Interviewer: The target is a DNA-binding helix-turn-helix protein from unclassified Erysipelotrichaceae: MIGGVCMHIGGKIKDLRKQRGLSQKELASSIGISASFLSDIEKERSNPSFDKLQRLCVVLNVQPGYFLSHENTYSEYNSLYTEIMKLMKCVETWDEADLLELYNYLKVKTITQRNKKL

The starting binder is a nanobody, numbered sequentially along its chain: QVQLQESGGGLVQAGGSLRLSCAASGIIFSLSHMAWYRQTPGKQRERIAIILLNGDTFYVDSVKGRFTISRDDAKNTMYLQMNSLIPEDTAVYYCNLRELPGYGAKEFWGRGTQVTVSS

How does it sit?

Designer: It has no reliable pose. All structures here are predicted, and the binding verdicts are computed from their interfaces rather than measured. Each variant is compared with the template, the best design so far. Mutated positions are the binder's, and the residues they touch are the target's.

Interviewer: Take L53N/A105V, in CDR2 and CDR3, where neither Leu53 nor Ala105 has a dependable contact. Does it disrupt association with the target?

Designer: No, predicted association is about the same. The binder still finds no settled position, and the template stays.

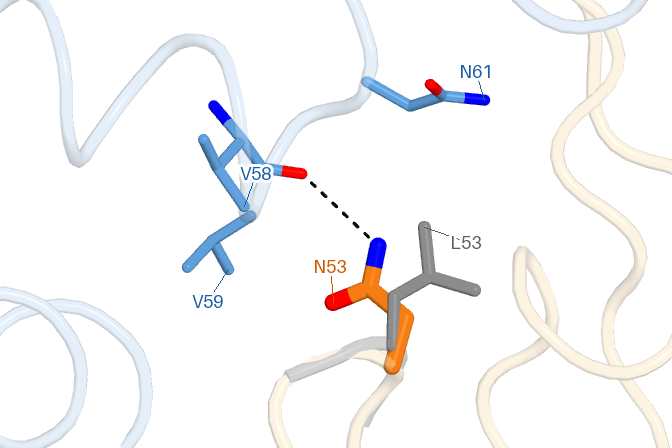
L53N near target Val58, Val59 and Asn61, with the old side chain gray, the new one orange and target residues blue. Each close-up shows one of several predicted models, with close polar atoms joined by dashes; some don't hold up in repeat predictions, and the text doesn't count them.

Interviewer: L53N/R98Q/P101L pairs that CDR2 mutation with changes at CDR3's Arg98 and Pro101, also without defined partners. Does it cost us binding?

Designer: No, it gains predicted binding and becomes the template. Asn53 hydrogen-bonds to the backbone of target Val58, Gln98 lies against Arg20 and bonds to its backbone, and Leu101 grazes Glu83. Removing a positive charge beside the target's arginine may help, though no mutation is isolated. Asn53 wasn't enough in its earlier pairing.

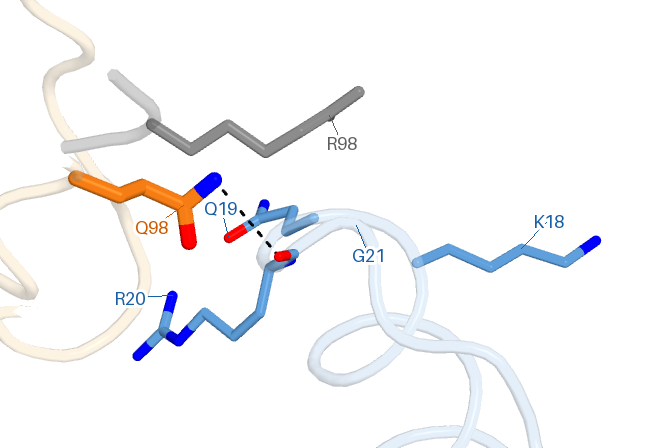
R98Q beside target Lys18, Gln19, Arg20 and Gly21.

Interviewer: In I28Y/N53M/D56H, CDR1's Ile28 has no steady partner, Asn53 bonds to target Val58, and CDR2's Asp56 bonds to and rests on target Ser30. I'm tempted to drop it. Would I miss a better binder?

Designer: No, drop it; predicted binding declines. The pose becomes uncertain. Methionine can't reproduce asparagine's hydrogen bond, which may contribute.

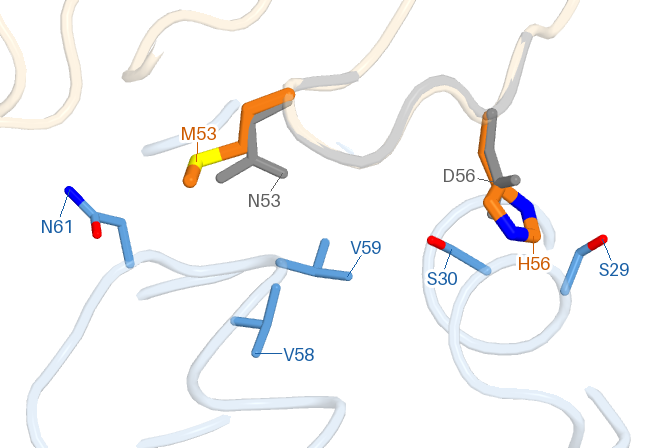
N53M and D56H, laid onto the earlier pose, near target Ser29, Ser30, Val58, Val59 and Asn61.

Interviewer: L31P/D56E/F58I alters CDR1's Leu31, against target Lys86, Asp56 on Ser30, and CDR2's Phe58, against Glu26 and Ser29. Is binding impaired?

Designer: Yes, severely in the prediction, and no convincing pose remains. Proline restricts the backbone and isoleucine lacks phenylalanine's flat face; either could be responsible, as could the longer acid.

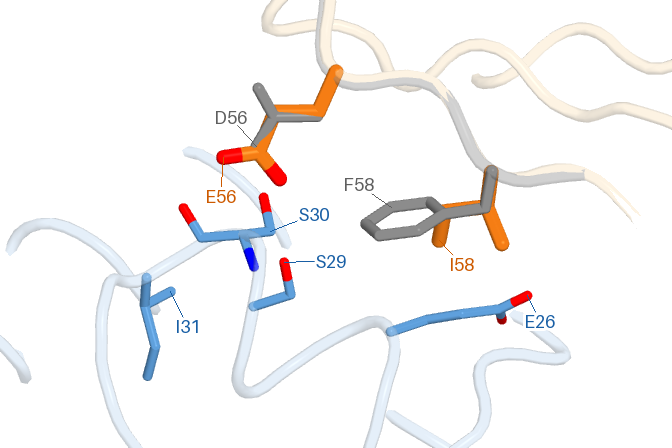
F58I and D56E, laid onto the earlier pose, near target Glu26, Ser29, Ser30 and Ile31.

Interviewer: I'm thinking about Y103V/G104A in CDR3. Tyr103 leans on target Tyr66 and Tyr74, and Gly104's backbone bonds to Arg20. Worth it?

Designer: Probably, yes. A gain in binding is predicted, so this is the new template. Val103 nestles against target Leu16 and Tyr66, and its backbone now bonds to Arg20, while Ala104 only brushes Gln19 and Arg20. A compact hydrophobic side chain may let the loop sit closer.

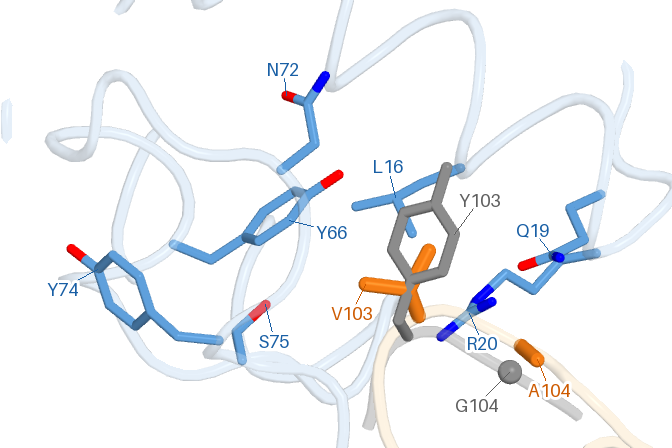
Y103V and G104A among target Leu16, Gln19, Arg20, Tyr66 and Tyr74.

Interviewer: For I28V/L31I/D56A, Ile28 now skims target Glu83, Leu31 rests on it, and Asp56 still bonds to Ser30. Does this disrupt association?

Designer: No, predicted association is promoted, and we carry all three forward. Val28 lightly touches target Leu80 and Glu83, and Ile31 spans Asn61 and Glu83. Ala56 keeps contact with target Ser30 without the hydrogen bond. Binder Asn54 now bonds to that serine's backbone and meets Val59, and binder Phe58 reaches the serine too. Trimming position 56 plausibly lets its neighbors settle in.

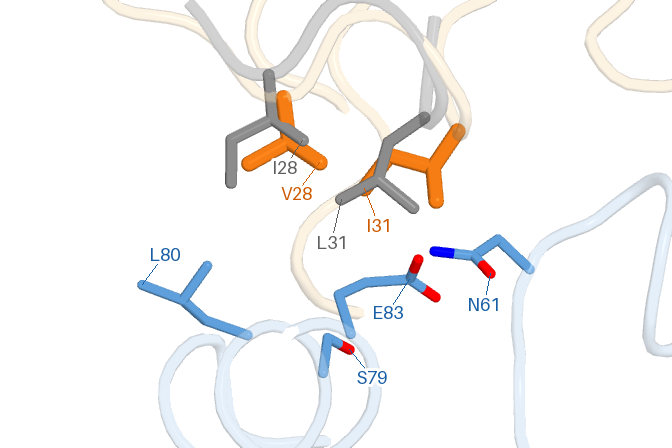
L31I and I28V near target Asn61, Ser79, Leu80 and Glu83.

Interviewer: L52F/A56G changes CDR2's Leu52, on target Leu22, and Ala56, on Ser30. Does it cost us anything?

Designer: Yes, some predicted binding is lost. Phe52 adds target Glu26 and Ser30, but Gly56 has no stable contact. Binder Thr57 and Phe58 pick up Ser29 and Lys25 respectively, while Phe58 leaves Ser30 and binder His33 leaves Arg20. The ring may displace the loop more than it fills a gap.

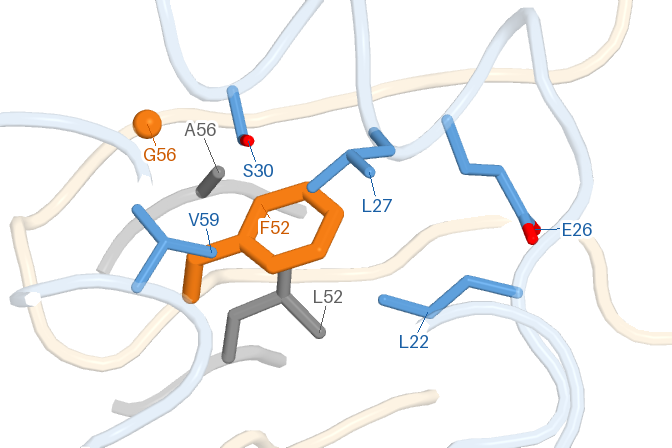
L52F and A56G near target Leu22, Glu26, Leu27, Ser30 and Val59.

Interviewer: With N54Y/F58S/V103E, Asn54 holds target Ser30's backbone and Val59, Phe58 covers Glu26, Ser29 and Ser30, and Val103 now sits against Tyr66 and Tyr74, its backbone bonded to Arg20. Would skipping it mean missing a better binder?

Designer: No, skip it; predicted binding falls sharply. The binder has no dependable placement. A charge in valine's hydrophobic niche is probably costly, but both CDR2 anchors change too.

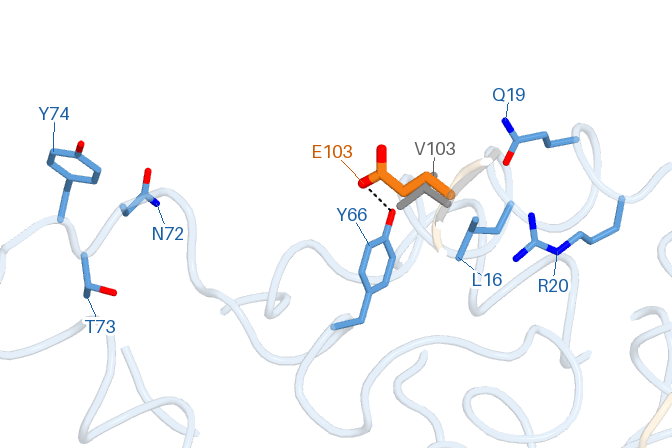
V103E among target Leu16, Gln19, Arg20, Tyr66 and Tyr74.

Interviewer: A56T/L101F replaces Ala56, on target Ser30, and Leu101, now against Glu76, Ser79 and Leu80. Is binding impaired?

Designer: Yes, the model has it impaired. Thr56 still meets target Ser30, but binder Phe58 no longer does. Phe101 keeps Ser79 and Leu80 and trades Glu76 for Glu83. Both replacements may be too bulky for these helix surfaces.

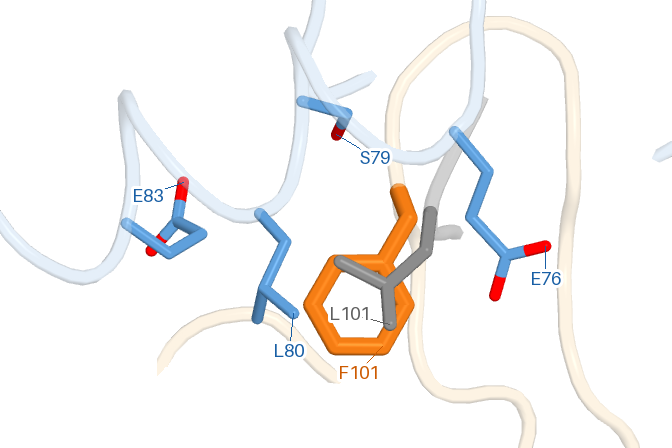
L101F beside target Glu76, Ser79, Leu80 and Glu83.

Interviewer: Consider V28L/H33M/I50K. Val28 grazes target Leu80 and Glu83, CDR1's His33 contacts Arg20 and Val59 and bonds to the latter's backbone, and CDR2's Ile50 brushes Leu22 and Glu26. Worth it?

Designer: Probably not; binding is predicted to fall a long way. Leu28 rests on target Leu80, and Met33 adds Leu22 but loses histidine's hydrogen bond. Lys50 bonds to Gly21's backbone while binder Arg47 lets go of it, suggesting the two compete. Binder Phe58 and Gln98 also lose packing.

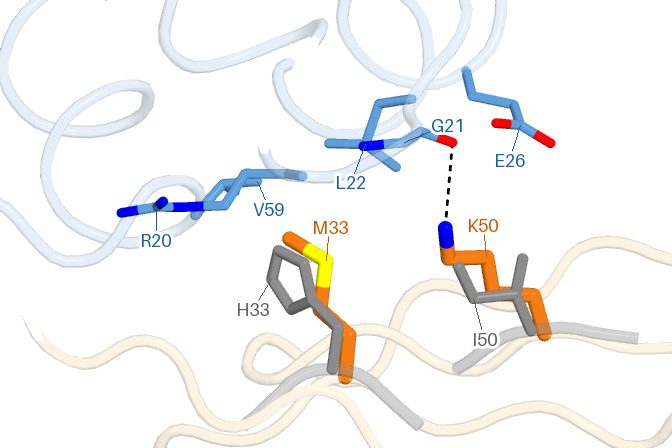
H33M and I50K near target Arg20, Gly21, Leu22, Glu26 and Val59.

Interviewer: N54S/L101Y/G102L changes Asn54, on target Ser30 and Val59, Leu101, on Glu76, Ser79 and Leu80, and Gly102, whose backbone bonds to Arg20 and Ser79. Does it disrupt association?

Designer: Yes, predicted association is badly disrupted. Ser54 scarcely reaches target Val59, Tyr101 has no steady partner, and Leu102 keeps only the Arg20 bond. Binder Asn53 and Gln98 each lose a hydrogen bond. The tight CDR3 turn may have no room for a side chain at 102.

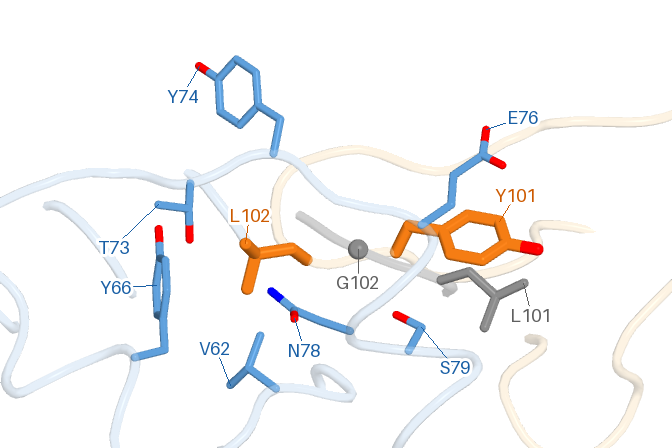
G102L and L101Y near target Val62, Tyr66, Tyr74, Glu76 and Ser79.

Interviewer: In S30V/N54A/A56L, the binder's own Ser30, in CDR1, skims target Glu83, while Asn54 and Ala56 meet the target's Ser30. Is there a cost?

Designer: Yes, a large predicted loss. Val30 rests on target Glu83 and Leu56 on target Ser30, but Ala54 holds nothing, and binder His33 and Asn53 lose contacts with Val59. Added hydrophobic bulk apparently can't replace asparagine's bond.

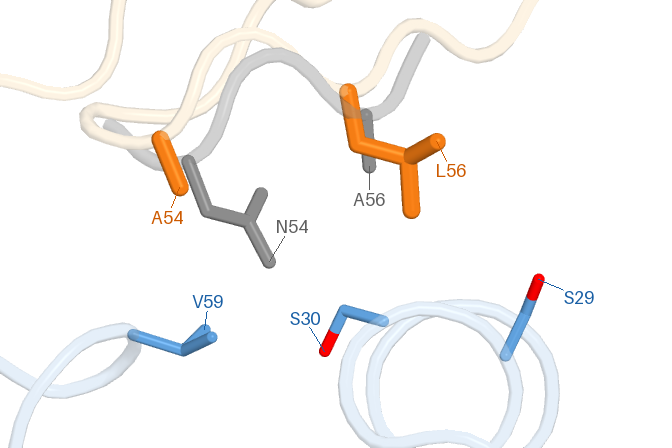
A56L and N54A near target Ser29, Ser30 and Val59.

Interviewer: N53I/V103Y alters Asn53, now bonded to the backbones of target Val58 and Val59, and Val103, against Tyr66 and Tyr74. If I drop it, do I miss a better binder?

Designer: No, predicted binding declines. Ile53 can't make those bonds and lies against target Asn61 instead. Tyr103 meets Leu16, Tyr66 and Asn72 and keeps the Arg20 bond, so I suspect position 53, though tyrosine was also in the weaker, earlier template.

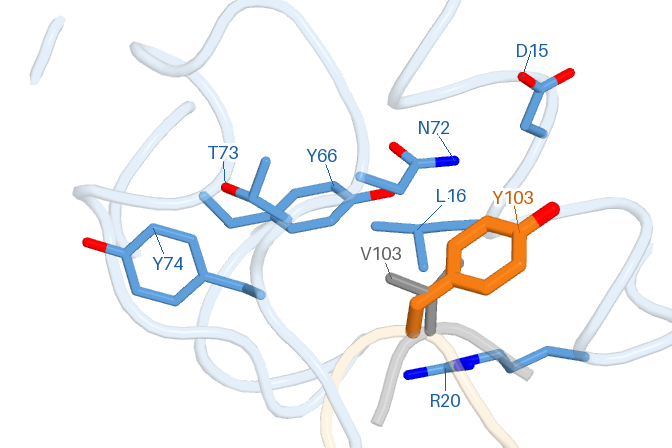
V103Y among target Leu16, Arg20, Tyr66, Asn72 and Tyr74.

Interviewer: L52F/N53L/F58M changes Leu52 on target Leu22, Asn53 on Val58 and Val59, and Phe58 on Glu26, Ser29 and Ser30. Is binding impaired?

Designer: Yes, heavily, by prediction. Phe52 spreads onto target Glu26, Ser30 and Val59, Leu53 touches Val59 and Asn61 without hydrogen bonds, and Met58 slides to Lys25 and Glu26. Binder His33 and Asn54 lose packing, although Leu100 gains target Leu60. This patch seems to need polar anchoring more than extra grease.

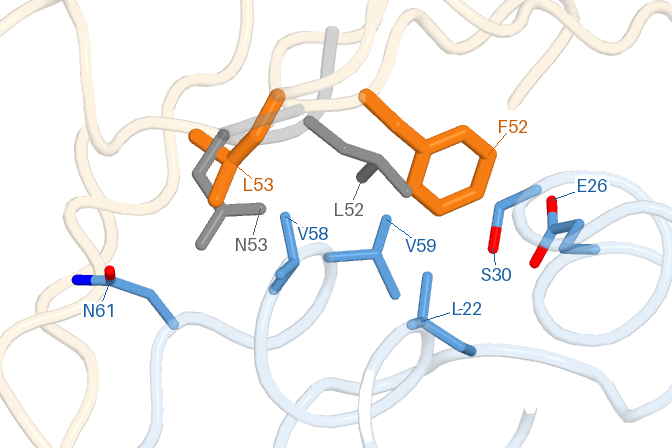
L52F and N53L near target Leu22, Glu26, Ser30, Val58, Val59 and Asn61.

Interviewer: What about S30D/N54D/F58L? Binder Ser30 grazes target Glu83, Asn54 bonds to target Ser30's backbone, and Phe58 covers Glu26, Ser29 and Ser30. Worth it?

Designer: Probably not; a steep fall is predicted, with no trustworthy pose. Asp30 might repel target Glu83, Asp54 can't donate a side-chain hydrogen bond to a backbone carbonyl, and leucine offers less surface than the ring.

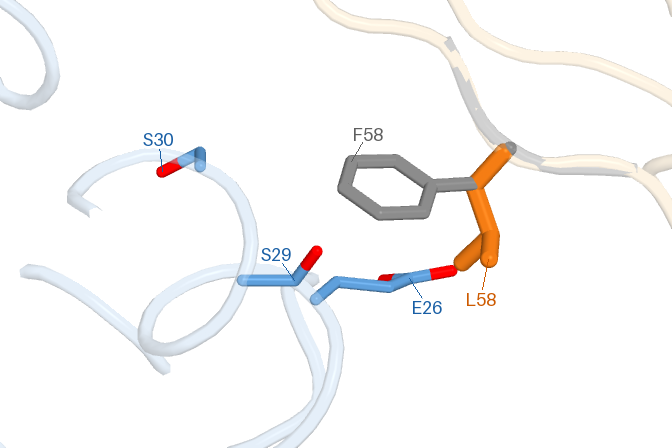
F58L, laid onto the earlier pose, near target Glu26, Ser29 and Ser30.

Interviewer: G102P/A104P replaces Gly102, backbone-bonded to target Arg20 and Ser79, and Ala104, which brushes Gln19 and Arg20. Does it disrupt association?

Designer: Yes, greatly in the model. Pro102 only skims target Arg20, and Pro104 Gln19. Binder Ala105 gains Arg20, but Val103 and His33 lose it, and Asn53 loses its Val59 bond. Proline lacks a backbone NH and restricts the turn, which probably undoes the bonding pattern.

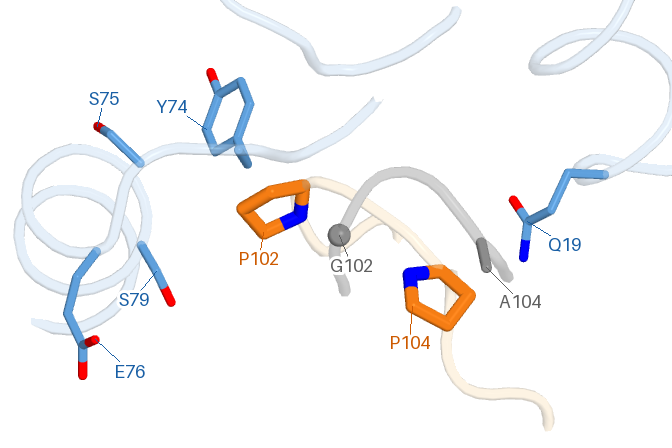
G102P and A104P near target Gln19, Tyr74, Ser75, Glu76 and Ser79.

Interviewer: I31T/N54G/V103I changes Ile31 on target Asn61 and Glu83, Asn54 on Ser30 and Val59, and Val103 on Tyr66 and Tyr74. Does it cost us binding?

Designer: Yes, much of the predicted binding goes. Thr31 keeps only target Asn61, Gly54 has no stable contact, and binder Asn53 and Phe58 lose their Val59 bond and Ser30 contact respectively. Ile103 fits against Leu16 and Tyr66, with backbone bonds to Gln19 and Arg20, so losing Asn54 looks the likelier cause.

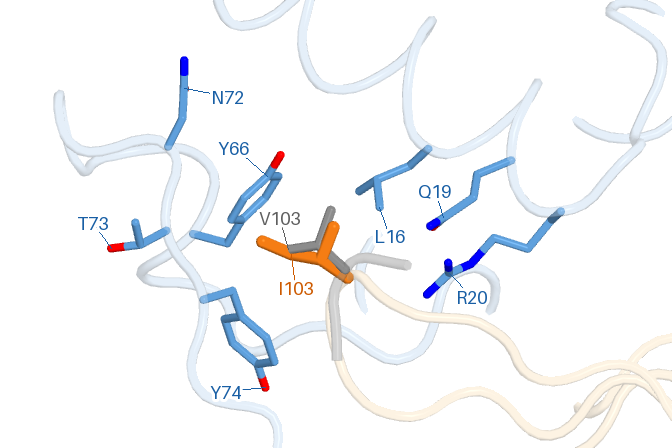
V103I among target Leu16, Gln19, Arg20, Tyr66 and Tyr74.

Interviewer: In L100V/L101F/A104F, CDR3's Leu100 lies on target Arg20 and Asn61, with a backbone bond to the latter. Leu101 meets Glu76, Ser79 and Leu80, and Ala104 grazes Gln19 and Arg20. Would dropping it mean missing a better binder?

Designer: No, predicted binding is far weaker. Val100 and Phe104 keep the same partners, but Phe101 retains only target Leu80. Binder Gly102 gains a bond to Asn61, Val103's bond moves from Arg20 to Gln19, and Phe58 leaves Ser30. The loop seems to shift, though these contacts don't fully explain so large a loss.

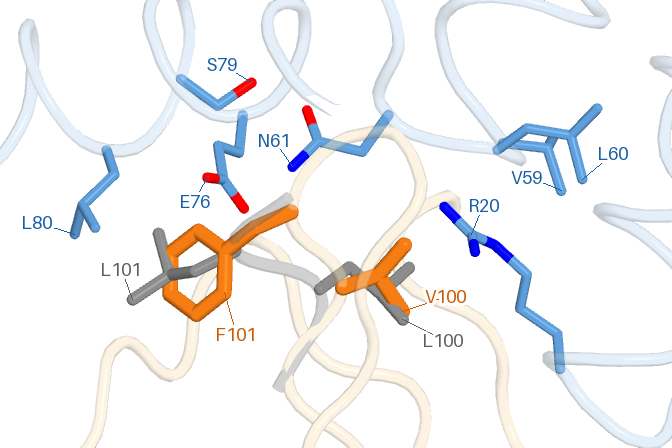
L100V and L101F near target Arg20, Asn61, Glu76, Ser79 and Leu80.

Interviewer: L100F/G102A/V103L changes Leu100, backbone-bonded to target Asn61, Gly102, bonded to Arg20 and Ser79, and Val103, bonded to Arg20. Is binding impaired?

Designer: Yes, strongly in the prediction. All those bonds disappear, as does binder Asn53's to Val59. Phe100 still rests on target Arg20 and Asn61, Ala102 grazes Asn61, Leu103 meets only Tyr66, and binder Ala105 gains Gln19. Larger side chains may hold the backbone away from its partners.

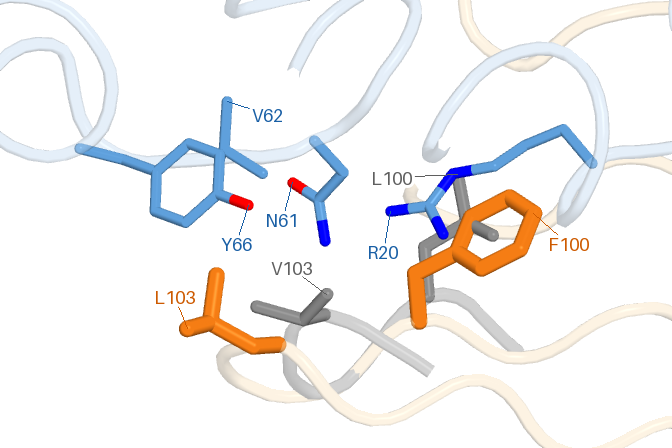
V103L and L100F, with the old binder laid onto the new pose, near target Arg20, Asn61, Val62 and Tyr66.

Interviewer: Which design comes out best?

Designer: The template carrying I28V/L31I/L53N/D56A/R98Q/P101L/Y103V/G104A. It is predicted to bind far better than the start, with moderate confidence in the interface: QVQLQESGGGLVQAGGSLRLSCAASGIVFSISHMAWYRQTPGKQRERIAIILNNGATFYVDSVKGRFTISRDDAKNTMYLQMNSLIPEDTAVYYCNLQELLGVAAKEFWGRGTQVTVSS

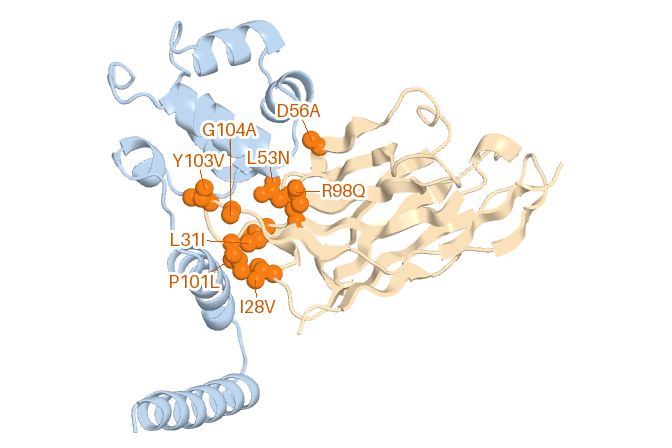
The final complex, target pale blue and binder pale orange, with side chains that differ from the start as orange spheres.

Interviewer: What does this target want from a binder?

Designer: The predictions favor hydrogen bonds to its exposed backbone, supported by modest hydrophobic packing. Binder His33 and Asn53 hold the target's Val58 and Val59 segment, Asn54 holds Ser30, and Gln98 holds Arg20. Framework Arg47 bonds to target Gly21 and forms a salt bridge with Glu26, while binder Lys106 pairs with Glu76.

For packing, they favor the binder's Ile31, Leu52, a small alanine at 56 and an aromatic ring at 58. In CDR3 they favor leucines at 100 and 101, glycine at 102 and compact valine at 103, leaving the backbone free to reach target Arg20, Asn61 and Ser79.

Mutations always come in groups here, so individual roles are inferred. Still, the predictions argue against replacing Asn53, Asn54 or Phe58, putting aromatics at 52 or 101, and crowding or stiffening the CDR3 turn.